Tuning a minibinder against a peptidyl-carrier protein

The target, an NRPS peptidyl-carrier protein from Actinomycetes (possibly one domain of a larger protein): MTDQSRADRTTVVAVVEEIWRDVLDVPSGYEDATFIELNGQSITAVLIVNRIEEELGVVVDIGELFEDPRLDQFIEHVARLSRESLADR

The starting design, a 91-residue minibinder: SRRVFERLVEAFIIYLRETLGQEIDLEDVSEQVENLSEYGEEYRDDEAVDEAMEAVEEFFEEIENGEIPLDEETQEELAALLEELLAALRA

Structure prediction before any mutation:
């Protein structure tokens, strides 16, 4: 299991990508699609955010997904929150 | 978990507020009520949560049965009932 208190960027990228693909049922090659384009809904947003907190210890505001990000934009946001969380401890 | 349930309530309130004045699909609202019922079942041993959830379910049933319309006024009432549920979860 990954050390939840000190997740680095490589871990954040891998974990968030896996969660996003699994929850949204994303086919290979759809890296540029946005949350809404992938048929993102309230339940999928909640499941993504919940799994991120469980696996990375990062608390993400569910409203970030409703702003309709691409995966790369969402990963950058989570990575930033992860760095800020460590700084605030 | 209780945190998932709380997040679903928040998401539903956001949905209702962002869609005020728009035509929305009854099925989308129904799905969200069903998700709340499913994820909230285990927290209804708390009387305040049970009563608030029951109010949401009973009000939505009137919309679903066609007794009252799905419109801006009923969306606002549904959101108010969900705020009470959220308050009960946070008490």
């Amino acid at each position: 299991m990954t050390d939840q208190s000190r997740a680095d960027r490589t871990t954040v990228v891998a974990v968030v990508e896996e969660i996003w693909r699994d929850v949204l049922d994303v086919p290979s090659g759809y890296e540029d699609a946005t949350f809404i384009e992938l048929n993102g809904q309230s339940i999928t947003a909640v499941l993504i955010v919940n799994r991120i907190e469980e696996e990375l210890g990062v608390v993400v505001d569910i409203g970030e997904l409703f702003e309709d990000p691409r995966l790369d934009q969402f990963i950058e946001h989570v990575a930033r929150l992860s760095r800020e969380s460590l700084a605030d401890r | 978990s209780r945190r998932v349930f709380e997040r679903l309530v928040e998401a539903f309130i956001i949905y209702l507020r962002e869609t005020l004045g728009q035509e929305i699909d009854l099925e989308d609202v129904s799905e969200q009520v069903e998700n709340l019922s499913e994820y909230g079942e285990e927290y209804r041993d708390d009387e305040a949560v049970d009563e608030a959830m029951e109010a949401v379910e009973e009000f939505f049933e009137e919309i679903e049965n066609g007794e009252i319309p799905l419109d801006e006024e009923t969306q606002e009432e549904l959101a108010a009932l969900l705020e009470e549920l959220l308050a009960a979860l946070r008490a």

The site was mostly helical. It offered the hydrophobic target residues I36, I43, A45, V46, V49, I62 and F66, together with S42, G63 and the polar N50 and E53. Loops contributed N39, G40, Q41, V59 and D61. The starting binder met this surface mainly with its first helix, where R3 and R7 formed salt bridges to target E53, V4 lay against V46 and N50, L8 against I43 and V46, and A11 against F66. From the second helix, binder Y39 reached target I43.

Nothing here was measured: all structures and outcomes came from a predictive model. Each trial mutated the best design so far, the current lead, and was compared with it.

Trial 1 combined I14Y, S30A and N35D, which were predicted to help binding greatly. On the first helix, I14 had only grazed target F66, whereas the tyrosine lay across I62, G63 and F66. Glycine leaves an open patch on a helix surface, which a flat ring can cover well. On the second helix, position 30 made no lasting contact and position 35 stayed at the fringe of target I43. Elsewhere, binder L8 picked up S42, A11 picked up I62 and Y15 picked up F66, while R3 and V4 loosened their hold. The tyrosine was the likeliest contributor, though it was not tested alone. All three mutations were carried forward.

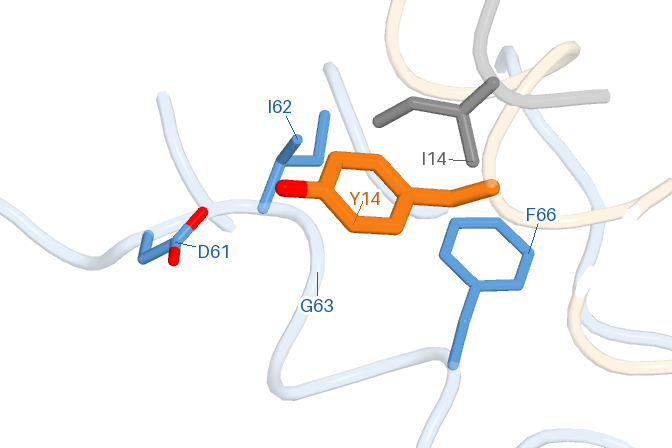
I14Y beside target I62, G63 and F66, with the old side chain in gray, the new one in orange and target residues in blue. The close-ups each come from a single predicted structure, whose polar contacts are dashed; some don't hold up in repeat predictions, and the text doesn't count them.

In trial 2, with D28E, the modelled association deteriorated. D28, on the second helix, had hydrogen bonded to Q41 in a target loop. Glutamate kept the charge but hardly reached Q41, and binder Q32 also stopped resting against that residue. The extra methylene may have misplaced the carboxylate and disturbed its neighbor. The lead kept D28.

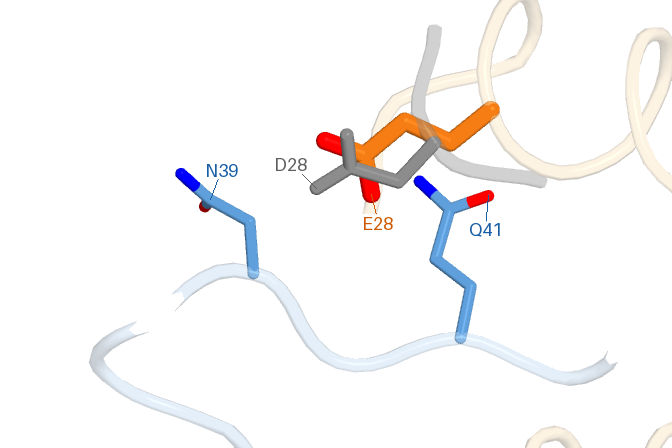
D28E near target N39 and Q41.

Trial 3 was L8A, a probable large impairment. The leucine had sat in the middle of the interface against target S42, I43 and V46, and with alanine the model could no longer place the binder with confidence. A methyl group presumably left too much of this largely hydrophobic patch uncovered. L8 stayed.

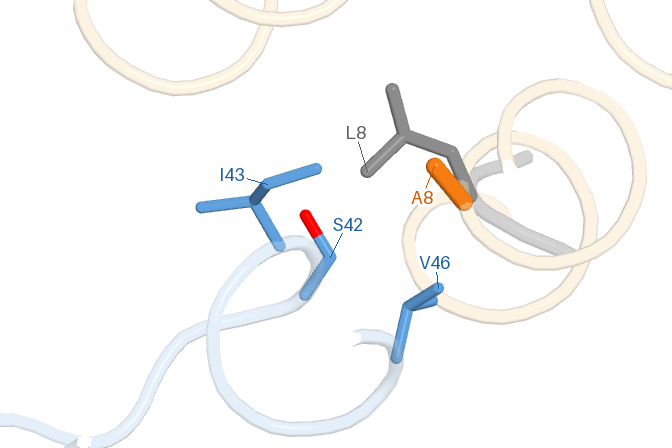
L8A with target S42, I43 and V46.

In trial 4, the model suggested that V4T enhanced recognition of the target. V4, near the start of the first helix, had been only loosely in touch with target V46 and N50. Threonine has nearly the same shape but trades a methyl for a hydroxyl, and it formed a hydrogen bond to N50. A polar group apparently suited this edge of the site. T4 joined the current lead.

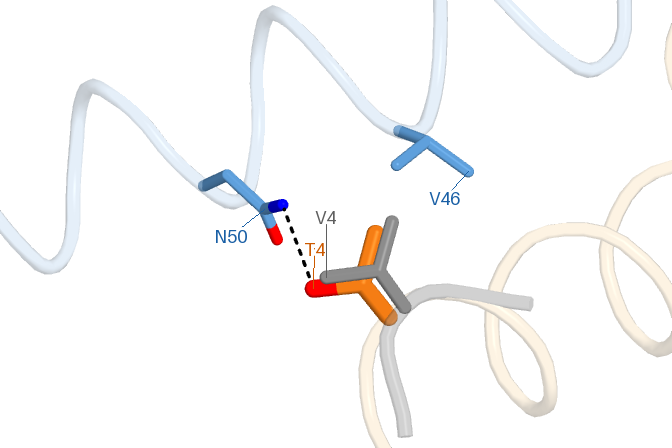
V4T beside target V46 and N50.

Trial 5 evaluated R7Q, which by prediction neither helped nor hurt binding. The arginine had made a hydrogen bond to target N50 and a salt bridge to E53. Glutamine kept the bond to N50 and settled against V46, while the salt bridge and the bond from binder T4 to N50 both disappeared. Either those polar contacts were worth little in this setting or the new packing made up for them. The lead retained R7.

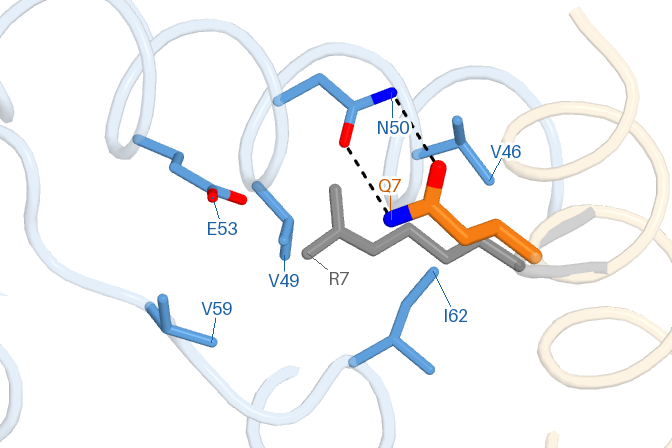
R7Q among target V46, V49, N50 and E53.

With Q32V in trial 6, the predicted association fell off sharply. Q32, on the second helix, had nestled against target Q41 and S42 and hydrogen bonded to both the backbone and the side chain of S42. The variant had no reliable bound structure. Valine is shorter and has no polar group, so it could not have reproduced those bonds. It was discarded.

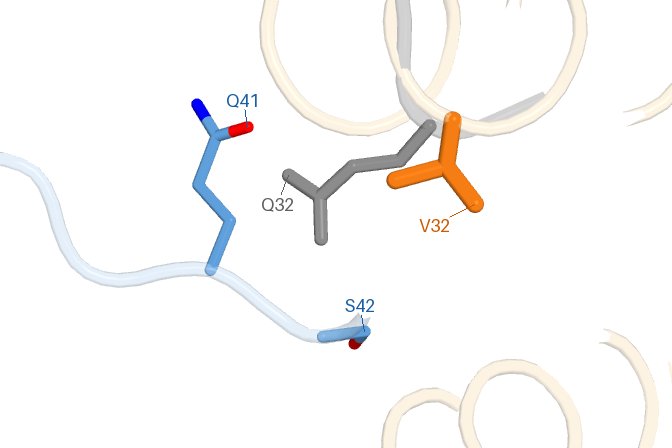
Q32V next to target Q41 and S42.

Trial 7 put Q32H on the same lead, and a large impairment was the probable result. The model was again unsure where the binder sat. Histidine can hydrogen bond, but its rigid ring presents donor and acceptor differently from an amide on a flexible chain. Taken with valine, this suggested that target S42 called for the reach and geometry of glutamine, and that polarity alone was insufficient. Q32 remained.

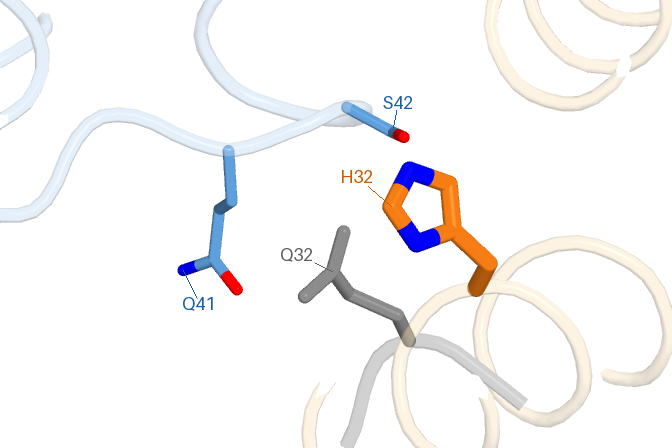
Q32H next to target Q41 and S42.

For trial 8, the model indicated that R7F, E10D, F12Y and E31R together severely hindered recognition. R7 had been bonded to target N50 and E53, while E10, F12 and E31 had lightly brushed I62, S42 and Q41, respectively. No trustworthy complex emerged. Phenylalanine could not offer the bond to N50 that arginine and glutamine both made, but any of the four mutations could have been responsible. None was kept.

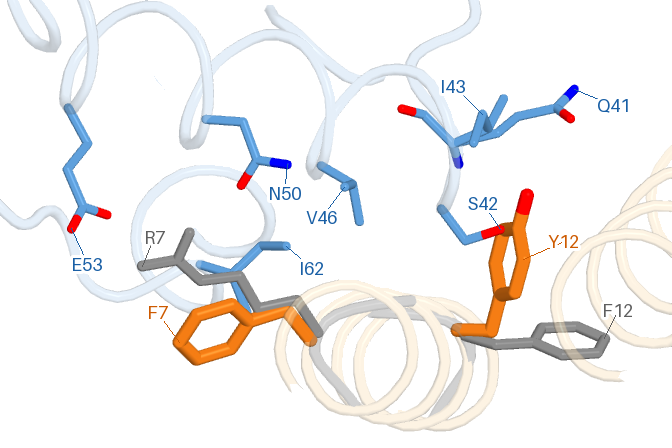
R7F and F12Y, with the variant overlaid on the earlier design's pose, near target S42, V46, N50 and E53.

Trial 9 tested A11F, which was computed to hurt binding badly. A11 had been tucked among target S42, I62 and F66, and the phenylalanine variant could not be docked convincingly. Hydrophobic neighbors can make a larger side chain look attractive, but an alanine that already touches them may have no room to grow. The ring probably held the helix away from the target. The lead kept A11.

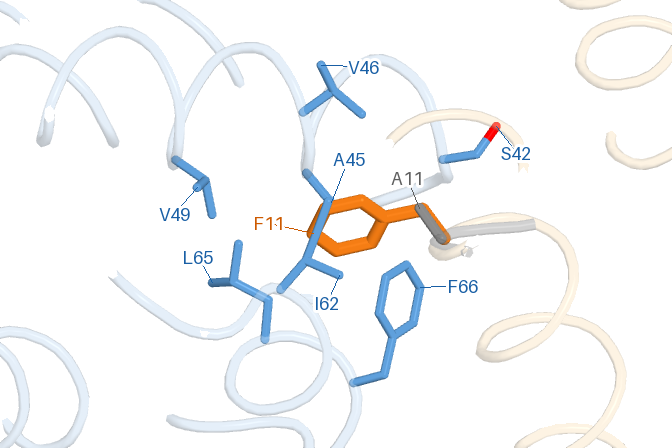
A11F, with the variant overlaid on the earlier design's pose, among target S42, V46, I62 and F66.

In trial 10, with L8F, F12H and D28E, the association seemed in the model to deteriorate greatly. The mutations replaced the leucine against target S42, I43 and V46, a marginal contact with S42, and the aspartate bonded to Q41. The resulting placement was too uncertain to interpret. D28E had already been unfavorable alone, and a rigid ring at position 8 may have added to the damage. The set was dropped.

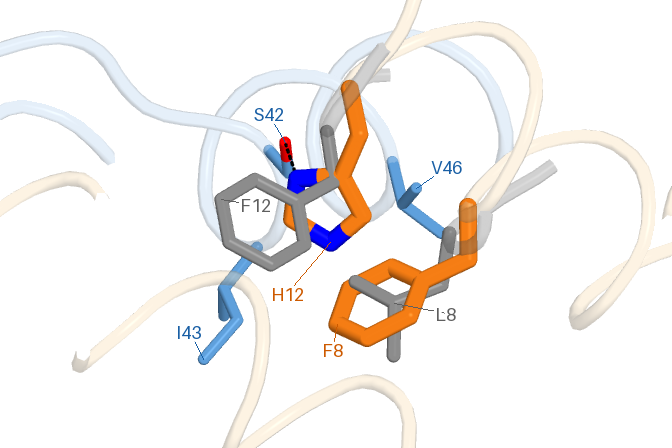
L8F and F12H near target S42, I43 and V46.

Trial 11 brought L8Y, Y15F and E18D, all on the first helix: a probable large impairment. Y8 still met target S42, I43 and V46. Y15 had rested on Q41 and F66, but F15 only skimmed S42 and F66. E18 had been near the like-charged target D68, and D18 merely grazed F66. On the second helix, D28 lost its bond to Q41, and Q32 lost both its packing there and its bond to the S42 backbone. Bulk at position 8 or the missing hydroxyl at 15 may have unseated that helix. The lead was unchanged.

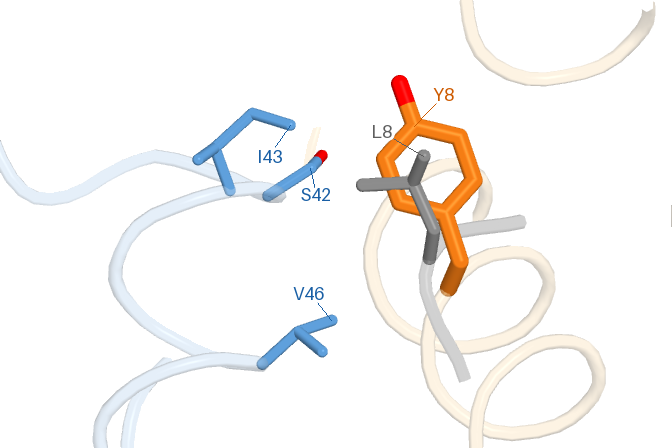
L8Y against target S42, I43 and V46.

In trial 12, the model suggested that E18A, E31S, Y39F and E54D improved recognition. Alanine removed the negative charge that E18 had held near target D68, and it made contact with F66. The other mutations changed little: position 31 still brushed target Q41, F39 lay on I43 as the tyrosine had, and position 54, on the third helix, stayed out of contact. Relief of charge repulsion was a plausible explanation, although E18A was not isolated. All four entered the current lead.

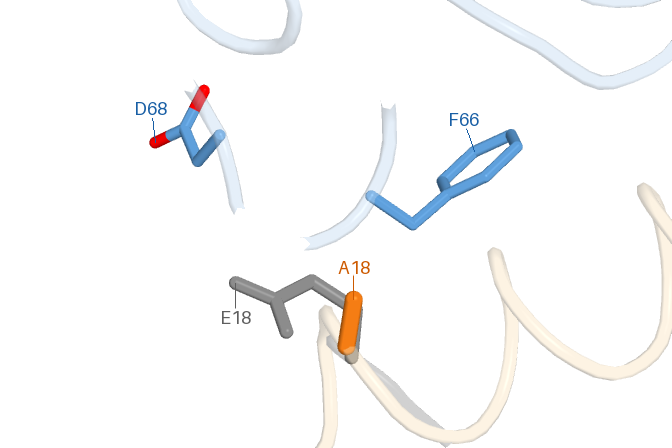
E18A beside target F66 and D68.

Trial 13 evaluated A11M, which was predicted to hurt binding greatly. Where alanine had fitted against target S42, I62 and F66, methionine left the model without a dependable complex. Since a flexible chain fared as poorly as the rigid phenylalanine, size was the likely problem. A11 stayed.

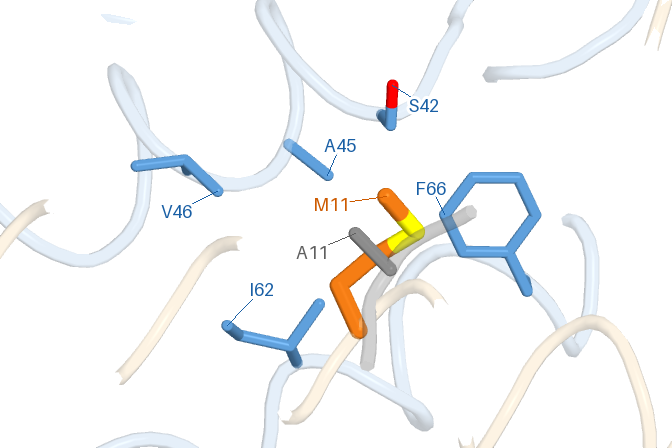
A11M among target S42, V46, I62 and F66.

With R3Y, Y14N, A18L and D35M in trial 14, the computed association weakened. Position 3 remained at the margin of target E53 and V59. L18 extended from F66 to I36 and D68, M35 settled onto I43, and binder R7 gained V49. Against those additions, N14 held only F66, giving up the tyrosine's coverage of I62 and G63. That loss may have outweighed the new contacts at the rim. None of the mutations was adopted.

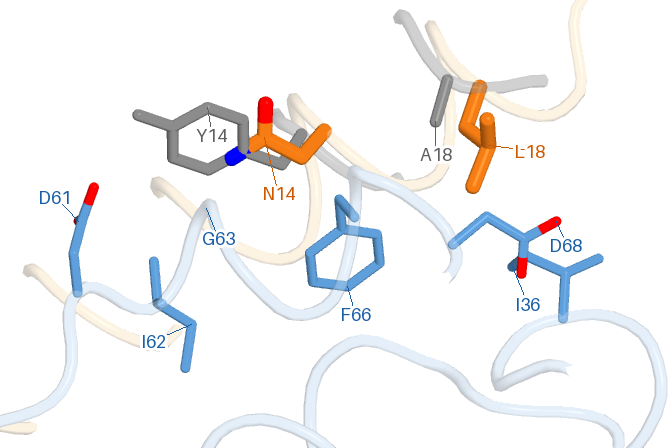
Y14N and A18L with target I36, I62, G63, F66 and D68.

Trial 15 grouped Y15W, R17G and E47P, and was a probable wash. Tryptophan lay against target Q41 and F66 just as tyrosine had, suggesting room for a larger aromatic with a polar group. Position 17 on the first helix and position 47 on the third made no steady contact before or after. Glycine and proline can destabilize helices, but no net cost showed here. The lead stood.

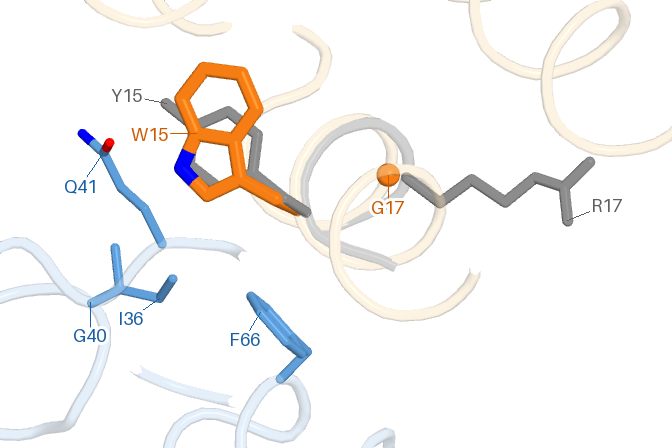
Y15W and R17G, shown with target I36, Q41 and F66.

In trial 16, the model indicated that T4F, L8S and A18F strongly hindered recognition. F4 exchanged the hydrogen bond to target N50 for contact with I43 and V46. S8 lost I43 and scarcely touched S42 and V46, and F18 reached I36 and D68 instead of F66. Binder R7 gained V46, but A11 came away from F66. As with L8A, a small residue at position 8 probably hollowed out the center, and the added rings evidently did not compensate. The set was rejected.

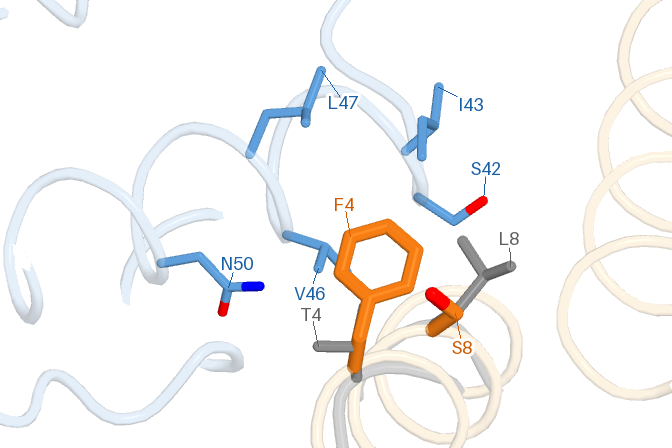
T4F and L8S near target S42, I43, V46 and N50.

Trial 17 tested D25P, E38Y, F39L and D45T, which left predicted binding about the same. Loop positions 25 and 45 and second-helix position 38 had no lasting target contact in either form. L39 was only faintly in touch with target I43, where F39 had rested, and binder D28 lost its hydrogen bond to Q41. Neither contact seemed essential, so the loss of that bond probably did not fully explain the earlier cost of D28E. The lead did not change.

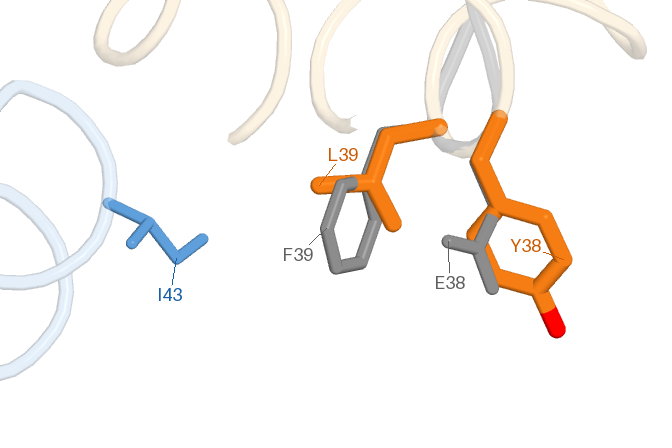
F39L and E38Y, shown with target I43.

With L8F, Y14M, Y15R and Q22Y in trial 18, the modelled association deteriorated sharply. F8 kept target S42 but lost I43 and V46. M14 kept I62 and G63 but lost F66, and R15 kept F66 but lost Q41. In a binder loop, Y22 gave up the glutamine's slight contact with target I36. Binder D28 also came away from Q41, and Q32 no longer leaned on it. The interface thinned in too many places to blame one mutation, and none was carried forward.

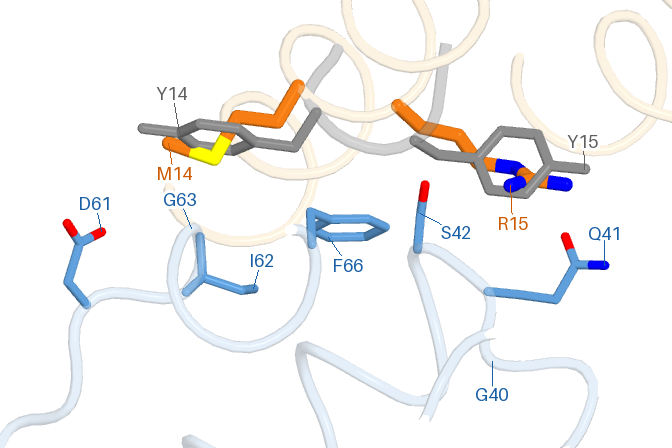
Y15R and Y14M with target Q41, I62, G63 and F66.

Trial 19 combined Y14F, D45T, M53I and I68L, for a probable wash. Phenylalanine covered target I62, G63 and F66 as tyrosine had, which suggested that the ring mattered more than the hydroxyl. Binder positions 45 and 68, in loops, and 53, on the third helix, remained out of steady contact. The lead kept Y14 and took none of these mutations.

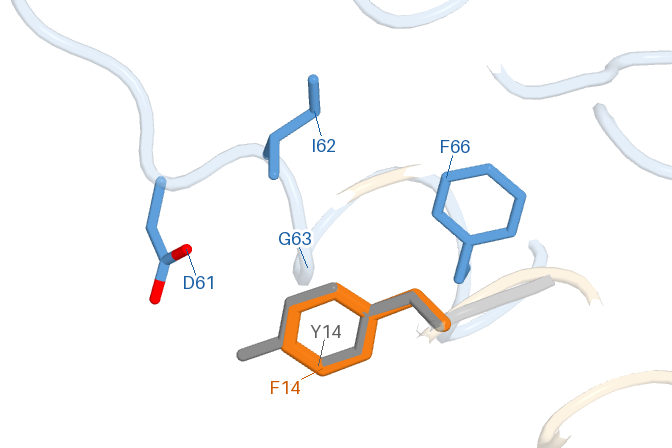
Y14F against target I62, G63 and F66.

The best design overall was the one from trial 12, carrying V4T, I14Y, E18A, S30A, E31S, N35D, Y39F and E54D. It was predicted to bind far better than the start, with a confidently modelled interface.

Its sequence: SRRTFERLVEAFIYYLRATLGQEIDLEDVASQVEDLSEFGEEYRDDEAVDEAMDAVEEFFEEIENGEIPLDEETQEELAALLEELLAALRA

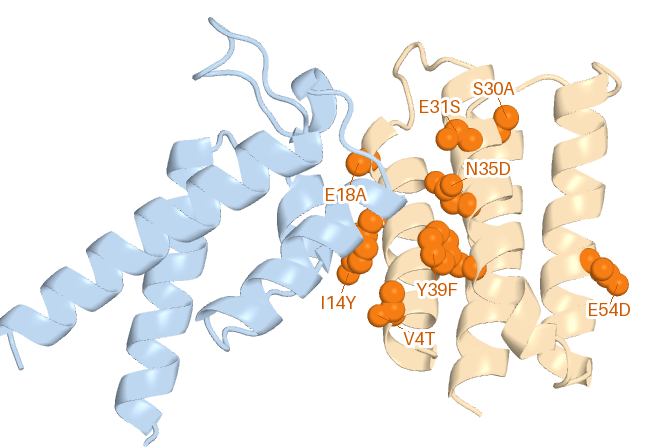
The whole final complex, with the target in pale blue, the binder in pale orange and side chains that differ from the start as orange spheres.

For this target, the predictions favored an interface carried by binder positions 8, 11, 14 and 32. They preferred leucine at 8 against target S42, I43 and V46, alanine at 11 in the tight space by I62 and F66, an aromatic ring at 14 over I62, G63 and F66, and glutamine at 32 to hydrogen bond with S42. Around that core, they favored threonine at 4 and arginine or glutamine at 7 facing target N50, tyrosine or tryptophan at 15, and aspartate over glutamate at 28 beside Q41. A small neutral residue at 18, near target D68, also looked favorable, though it was tested only in combination.

The predictions argued against enlarging position 11, shrinking position 8, or replacing Q32 with valine or histidine. Designs with a ring at 8 or without one at 14 also fared poorly, although each carried other mutations. Additional contacts at the rim did not rescue any modelled design that had lost its fit at the center.